# Nanobody design against an Actinomycetota glyoxalase

Target glyoxalase, possibly a single domain: MPQITQLGRVMVPVRDQDEAIAFYTEKLGFSLAADVPFGEGERWVEVAPPGGGAAFALVPPRGDYQPGRMTGIALDSTDPRADHAELKQHGVDVDDELMGGDGTVPLMFFLRDHDANQLMLVQAQS

Starting nanobody (VHH): QVQLVESGGGLVQAGGSLRLSCAASGRTSSINRMGWFRQAPGKEREFVAVVRWLTGSTDYAHSVKGRFTISRDNAKNTVYLQMNSLKPEDTAVYYCAVLSFPRLSGAELYWGQGTQVTVSS

Modelled complex:
């Protein structure tokens, strides 16, 4: 039996780690959880959502792992409609309209970070 | 909490070779990478070499590429730095370093005490 305990990190490819730190902390309210130099100009950078859970490791692109794709990451929110309005007001690339919330799927929308990585923001169950 | 113990430093003539060792103990199960840095007198600590634990991939500072080789022994939780064709400019204190992922927090960087390498002309 494997000794897996949790989902610890997800990798998000970014072209500039300083710009990525600024986006996730200033626009999405994440915190800087690690910024450790270890390599020839290389840094290990993590940002964490305010409620805990897996950290995002903001990694340089390599090979076929490039920014600008759907990440498959869903972020829970207690109020996606308020978040949509706030993010849009602050210049974040969000979908024009929210989806769901009609009893079939939760209220949700897609957003893109500064490198066009696509994330989903989804109504958390109460 | 990872403890690191370096060994293998010393005095060597230019053109010679040395092999450094670094043994890790303590909470070693979450190591992301191990590597070597060095610090010459009056200079900032600089990167030398790294081996990434998951992939086994390695990387080197430009100034040592082709002369230094990093390797690991998983059974002993040990990394080695084989230093060939040594130059006086390689004189420094060499530090072992580990980047690890504690389960409940971000990445942490641990350092050894350092081992002196002196290359005489």
């Amino acid at each position: 039996m494997p000794q897996i305990t949790q989902l610890g990190r997800v990798m998000v490819p970014v072209r500039d780690q300083d710009e990525a730190i600024a986006f996730y902390t200033e626009k999405l309210g994440f915190s800087l959880a690690a910024d450790v130099p270890f390599g020839e100009g290389e840094r290990w950078v993590e940002v964490a959502p305010p409620g805990g859970g897996a950290a995002f490791a903001l990694v340089p692109p390599r090979g076929d792992y490039q920014p600008g794709r759907m990440t498959g990451i869903a972020l829970d929110s207690t109020d996606p409609r308020a978040d949509h309005a706030e993010l849009k007001q602050h210049g974040v690339d969000v979908d024009d309209e929210l989806m769901g919330g009609d009893g079939t799927v939760p209220l949700m929308f897609f957003l893109r970070d500064h490198d066009a990585n696509q994330l989903m923001l989804v109504q958390a169950q109460s | 909490q990872v403890q690191l113990v370096e060994s293998g430093g010393g005095l060597v003539q230019a053109g010679g070779s040395l092999r450094l060792s670094c043994a890790a103990s303590g909470r070693t199960s979450s190591i992301n990478r191990m590597g070597w840095f060095r610090q010459a007198p009056g200079k900032e600590r600089e990167f030398v070499a790294v081996v990434r634990w998951l992939t086994g991939s390695t990387d080197y500072a430009h100034s040592v590429k082709g002369r230094f080789t990093i390797s690991r022994d998983n059974a002993k939780n040990t990394v080695y730095l084989q230093m060939n064709s040594l130059k006086p400019e390689d004189t420094a204190v060499y530090y072992c370093a580990v980047l690890s992922f504690p389960r409940l927090s971000g990445a942490e960087l641990y350092w050894g005490q350092g081992t002196q390498v002196t290359v005489s002309s």

The site combines strands carrying target R9, V36, W44 and E46 with a loop running from target F38 to E42. At the start, binder R33, F37, V50, A97, L99 and L109 surround target F38, while binder R33 and R52 form salt bridges with target E42. Numbering is sequential along each chain and follows no antibody scheme.

All structures and outcomes here are computed predictions, and real binding may differ. Each step makes replacements in the working design, the best binder so far, and is compared with it.

## The F38 pocket and nearby CDR3 residues

Step 1 is R33I+L109V. In CDR1, R33 lies against target F38 and hydrogen bonds to its backbone, besides pairing with E42; in CDR3, L109 touches target V36 and F38. Predicted binding is far weaker. The variant cannot be placed reliably, perhaps because isoleucine lacks arginine's polar groups and valine has a shorter reach.

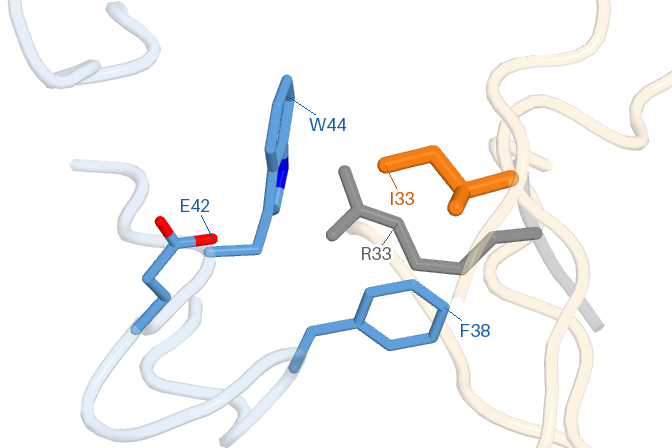
R33I near target F38, E42 and W44, with the old side chain gray, the new one orange and target residues blue. Here and below, any dashes link polar atoms that lie close in one sampled model; some don't hold up in repeat predictions, and the text doesn't count them.

Step 2, R103K+A107P, changes CDR3 residues with only light contacts: R103 with target Q6, and A107 around target W44 and E46. It scores below the working design, and its pose is uncertain. Such faint contacts do not explain the loss.

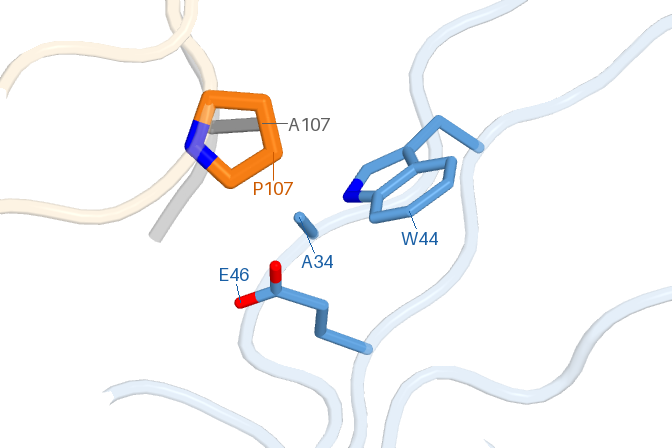
A107P beside target A34, W44 and E46.

Step 3, R33L+L109V, again alters the arginine paired with target E42 and the leucine on target V36 and F38. Computed binding goes down sharply, with no dependable pose. Because steps 1 and 3 share L109V, the cost could lie at either position.

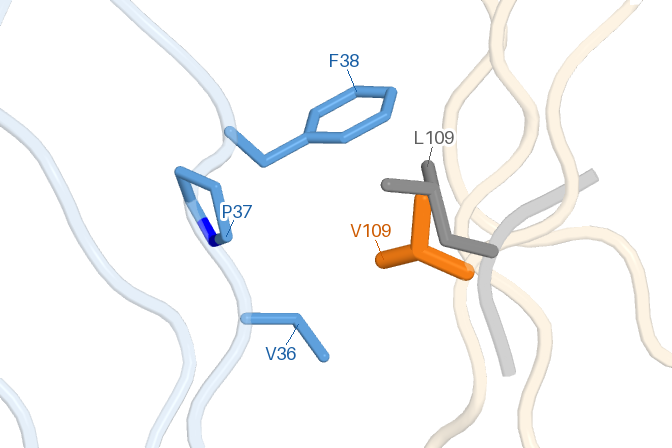
L109V next to target V36, P37 and F38.

## CDR3 at target R9, CDR2 at the target loop

Step 4 is F101L+L104P, both in CDR3. F101 rests on target R9 and W44, while L104 has no lasting contact. The pair is predicted to boost binding and enters the working design. L101 keeps both contacts, the backbones of binder L101 and P102 gain hydrogen bonds to R9, and P104 brushes the target around Q6 and G8. A smaller side chain, a stiffer loop or both may help the backbone meet R9.

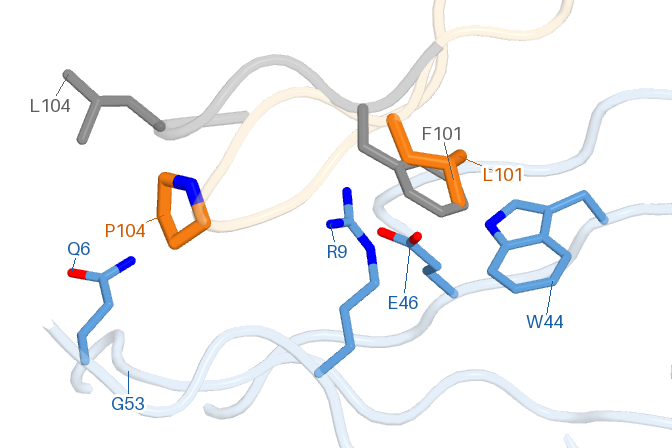
F101L+L104P among target Q6, R9, W44, E46 and G53.

Step 5 tries L101R+G106R. L101 sits on target R9 and W44, and the G106 backbone hydrogen bonds to target R9 and E46. This is expected to be a much weaker binder. No reliable complex emerges, plausibly because the added positive charges would sit close to R9.

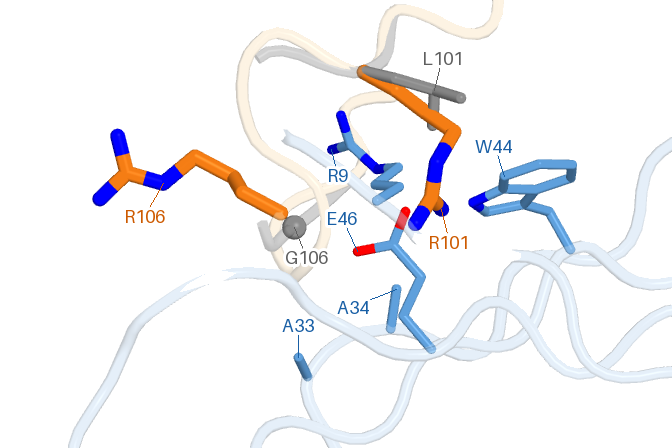
L101R+G106R laid onto the earlier pose, with target R9, A33, A34, W44 and E46.

Step 6 makes V50Y+G106D. V50 in CDR2 touches target F38, and G106 has its backbone bonds to target R9 and E46. Computed binding goes up, and both replacements are kept. Y50 spans target F38, G39 and E42 and hydrogen bonds to E42, while binder framework H62 gains hydrogen bonds to target E40. D106 only grazes the target, and binder R103 takes over from P102 in bonding to R9. Tyrosine's ring and hydroxyl seem suited to this aromatic, acidic loop, although its effect is not isolated.

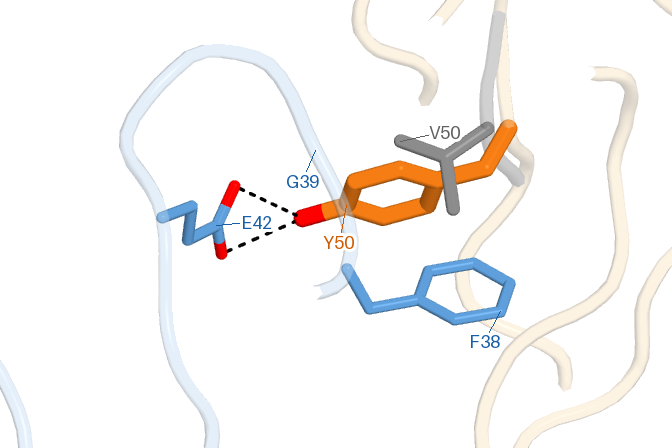
V50Y beside target F38, G39 and E42.

Step 7 is L99A+P104L. L99 lies across target V36, F38 and W44, and P104 now rests on target Q6 and G8. The variant scores far below the working design and has no trustworthy pose. Alanine probably leaves the hydrophobic patch uncovered, and losing proline may loosen CDR3.

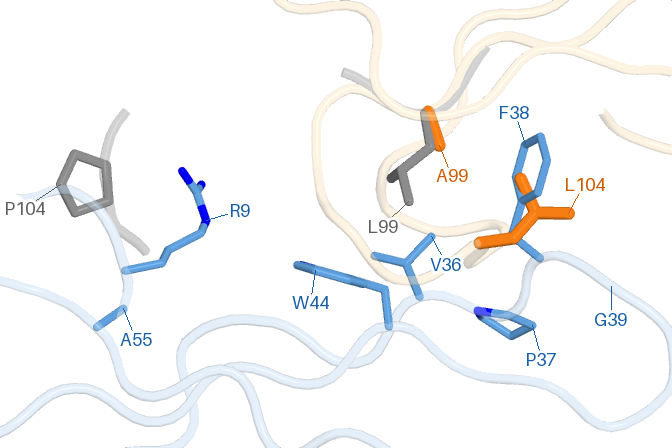
L99A+P104L laid onto the earlier pose, near target R9, V36, F38, W44 and A55.

Step 8 tests R52Y+L101Y. R52 in CDR2 pairs with target E42 but also lies near the like-charged target R62; L101 contacts target R9 and W44. Predicted binding is much weaker, and the placement is unresolved. Losing the salt bridge may matter, as may returning a large ring to position 101.

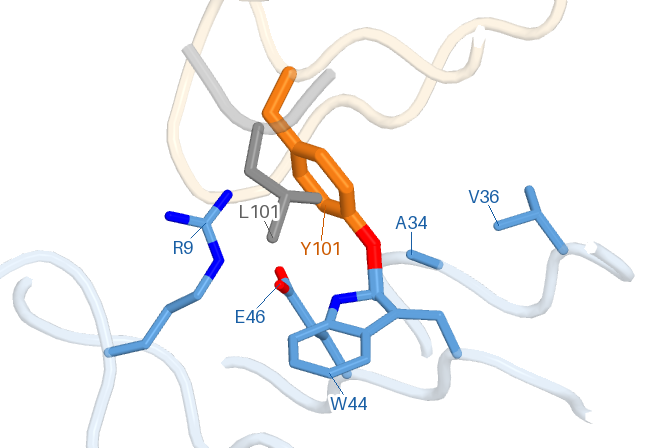
L101Y with target R9, A34, V36, W44 and E46.

## CDR3 along the target strands

Step 9 introduces R103P+D106P. The R103 backbone bonds to target R9, and D106 lightly touches target R9 and E46. Predicted binding is stronger, so this becomes the working design. P103 settles against target Q6 and P106 against target A33. Binder L101 and P102 recover their backbone bonds to R9, and binder S105 now bonds to E46 through its side chain. The prolines may hold CDR3 in a fitting shape, and removing an acid near E46 may also help.

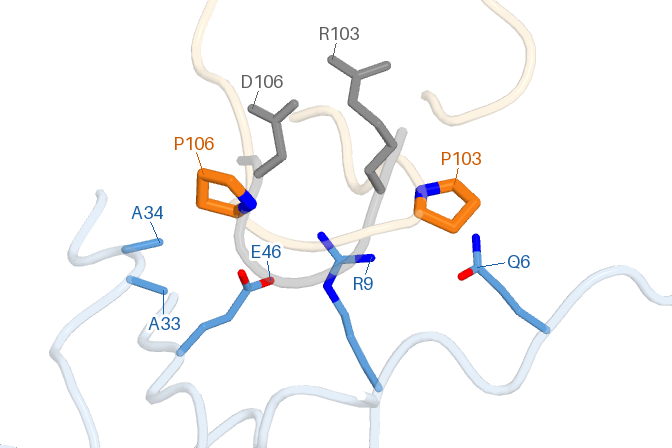
R103P+D106P near target Q6, R9, A33, A34 and E46.

Step 10 is V98Q+P106F. V98 skims target F38, and P106 lies on target A33. The pair is predicted to diminish binding. Q98 remains marginal, while F106 also reaches target A48 and A55. However, binder L101 and P102 lose their bonds to target R9, and P103 its packing on target Q6, suggesting that the ring displaces the loop.

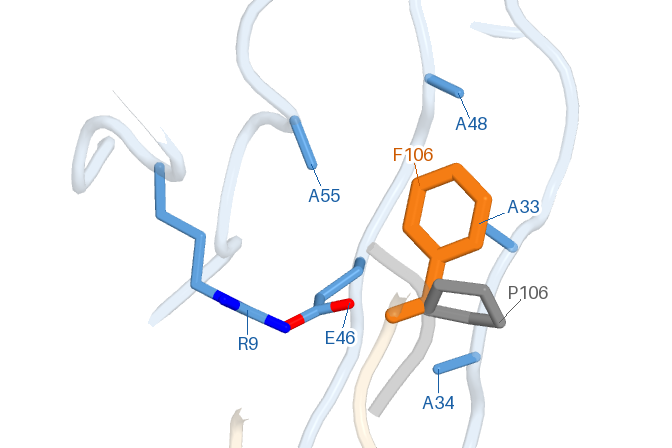
P106F among target R9, A33, E46, A48 and A55.

Step 11, G35D+P106D, replaces a CDR1 glycine at the edge of target F38 and the proline on target A33. Computed binding drops steeply, leaving no convincing pose. Aspartate at 106 allowed a pose in step 6, so a charge beside F38 is the likelier disruption, though losing the proline may contribute.

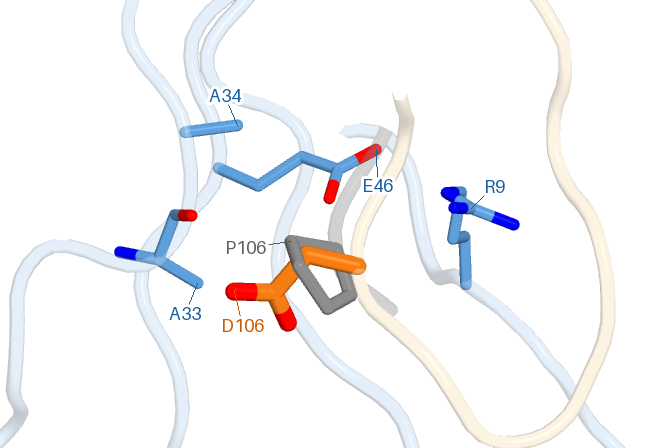
P106D laid onto the earlier pose, with target R9, A33, A34 and E46.

Step 12 tries L101I+S105R. L101 bonds to target R9 and leans on W44, while S105 bonds to target E46. The result scores far below the working design. I101 keeps the packing without the backbone bond, R105 makes only glancing contact, and binder P102 also loses its bond to R9. Branching near the backbone at 101 or bulk at 105 may distort the loop.

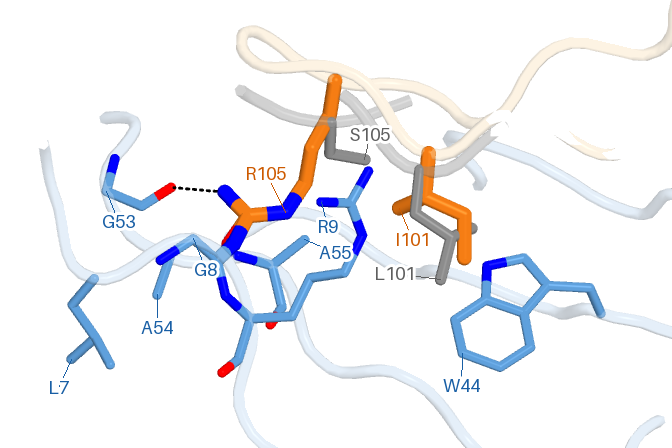
L101I+S105R near target G8, R9, W44 and A55.

Step 13 makes L99K+P104N. L99 covers target V36, F38 and W44, whereas P104 now just brushes target Q6 and R9. A far weaker binder is expected, and its position is uncertain. Lysine would bring charge onto a hydrophobic patch, and asparagine may relax the loop.

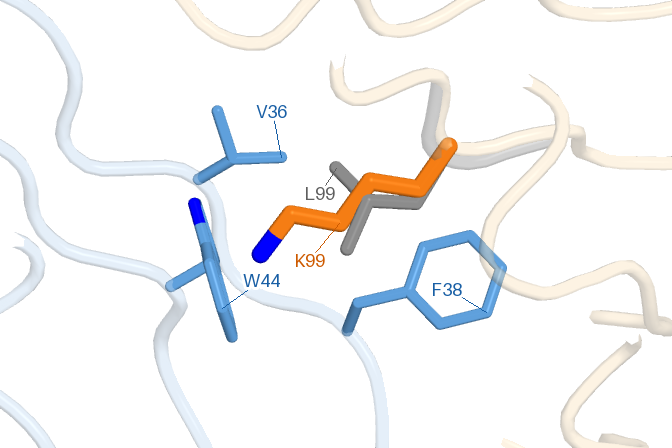
L99K laid onto the earlier pose, against target V36, F38 and W44.

## Around target F38 and E46

Step 14 is R33L+S105T. By now R33 only lies against target F38, without its early salt bridge, and S105 bonds to target E46. Computed binding goes down. L33 still touches F38, and T105 meets target R9, E46 and A55 but makes no hydrogen bond. That lost bond is a plausible cause, although every variant lacking R33 also scores lower.

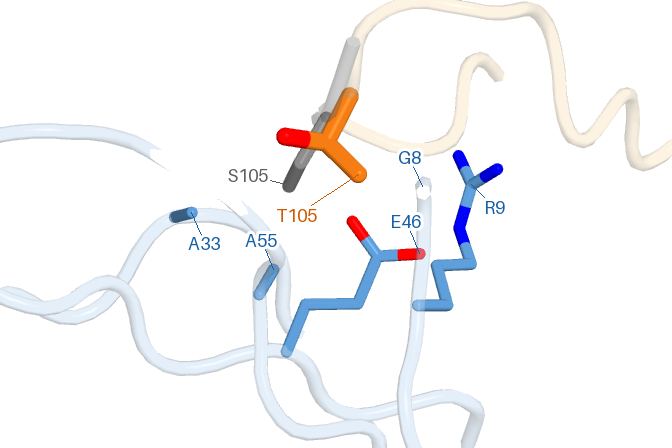
S105T beside target G8, R9, A33, E46 and A55.

Step 15, L101P+L109I, exchanges the leucine on target R9 and W44 and the one on target V36 and F38. It is predicted to diminish binding greatly. Both new residues keep the old contacts, and binder A107 gains one with W44, so the contacts do not account for the drop.

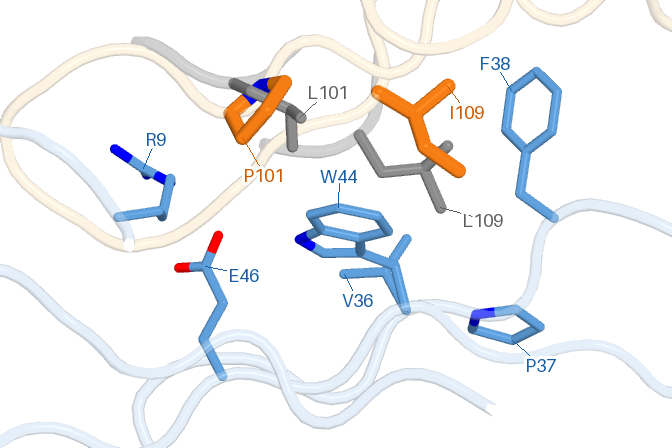
L101P+L109I with target R9, V36, F38 and W44.

Step 16 tests S105N+A107G. Both old residues hydrogen bond to target E46, S105 by its side chain and A107 by its backbone. Predicted binding is far weaker. N105 has no stable contact, G107 grazes target D35 and V36, and binder L101 and P102 lose their bonds to target R9. Binder R33 regains its early polar contacts, which apparently cannot offset the loosening of CDR3.

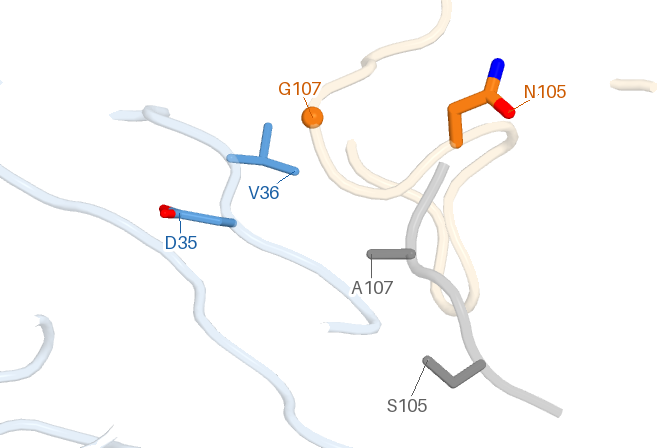
S105N+A107G near target D35 and V36, with the old binder laid onto the new pose.

Step 17 is A97Y+P103A. A97 touches target F38, and P103 touches target Q6. The variant scores below the working design. Each new residue adds a hydrogen bond to its partner, but binder S105 loses its bond to target E46, L99 its packing on target V36, and L109 its packing on F38. The bulkier tyrosine or a freer loop may shift these neighbors.

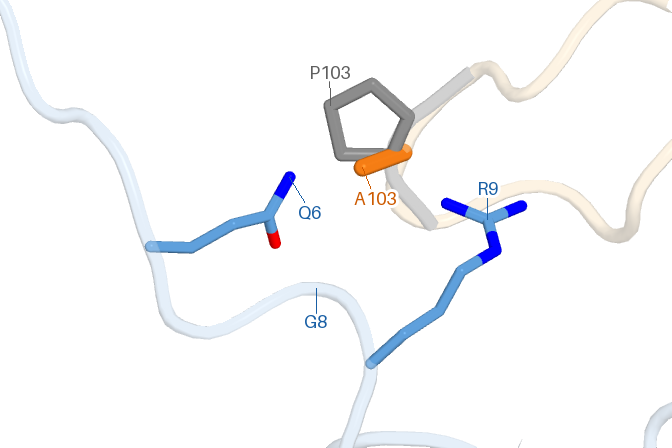
P103A next to target Q6, G8 and R9.

Step 18 tries V98P+S105R, changing the valine that skims target F38 and the serine bonded to target E46. Computed binding falls a long way, with no reliable pose. Proline may disturb the base of CDR3, and arginine may be too large at 105, as suspected in step 12.

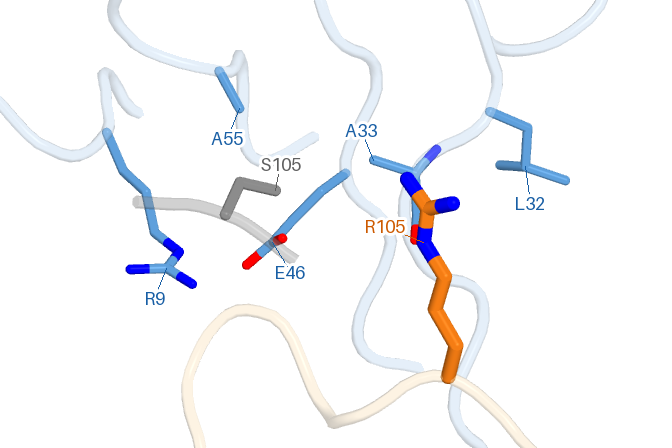
S105R laid onto the earlier pose, near target R9, L32, A33, E46 and A55.

## The whole interface

The best design is the one from step 9, carrying V50Y+F101L+R103P+L104P+G106P relative to the start. It scores far above the starting nanobody, and its interface is predicted with moderate confidence.

Final sequence: QVQLVESGGGLVQAGGSLRLSCAASGRTSSINRMGWFRQAPGKEREFVAYVRWLTGSTDYAHSVKGRFTISRDNAKNTVYLQMNSLKPEDTAVYYCAVLSLPPPSPAELYWGQGTQVTVSS

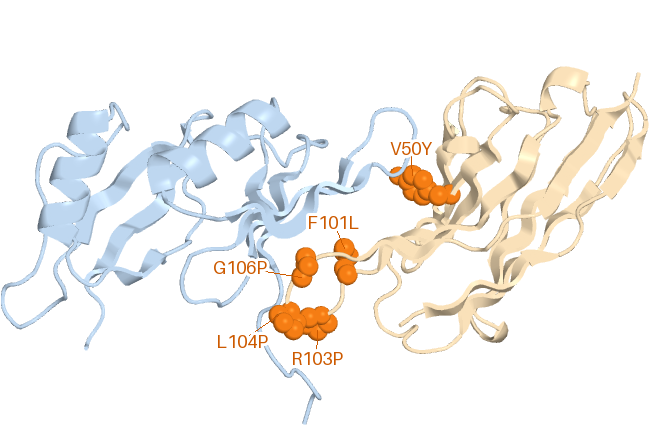
The final complex, with the target pale blue, the binder pale orange and side chains that differ from the start as orange spheres.

Replacements always come in pairs here, so preferences at single positions are inferences. The predictions favor a hydrophobic enclosure for target F38, built from binder F37, A97, L99 and L109, with L99 extending to target V36 and W44 and R33 retained alongside. At the target's acidic loop, they favor hydrogen bond donors: binder Y50 for E42 and H62 for E40.

Along the strands, they favor leucine at binder 101 followed by a proline-rich loop whose backbone meets target R9, with the small binder residues S105 and A107 bonding to target E46. They disfavor charge at binder 35 or 99, a shortened side chain at 99, further changes to L101 or L109, and larger residues at 105. Added bulk at 97 or 106 is also disfavored where its new contacts come at the expense of existing hydrogen bonds to target R9 or E46.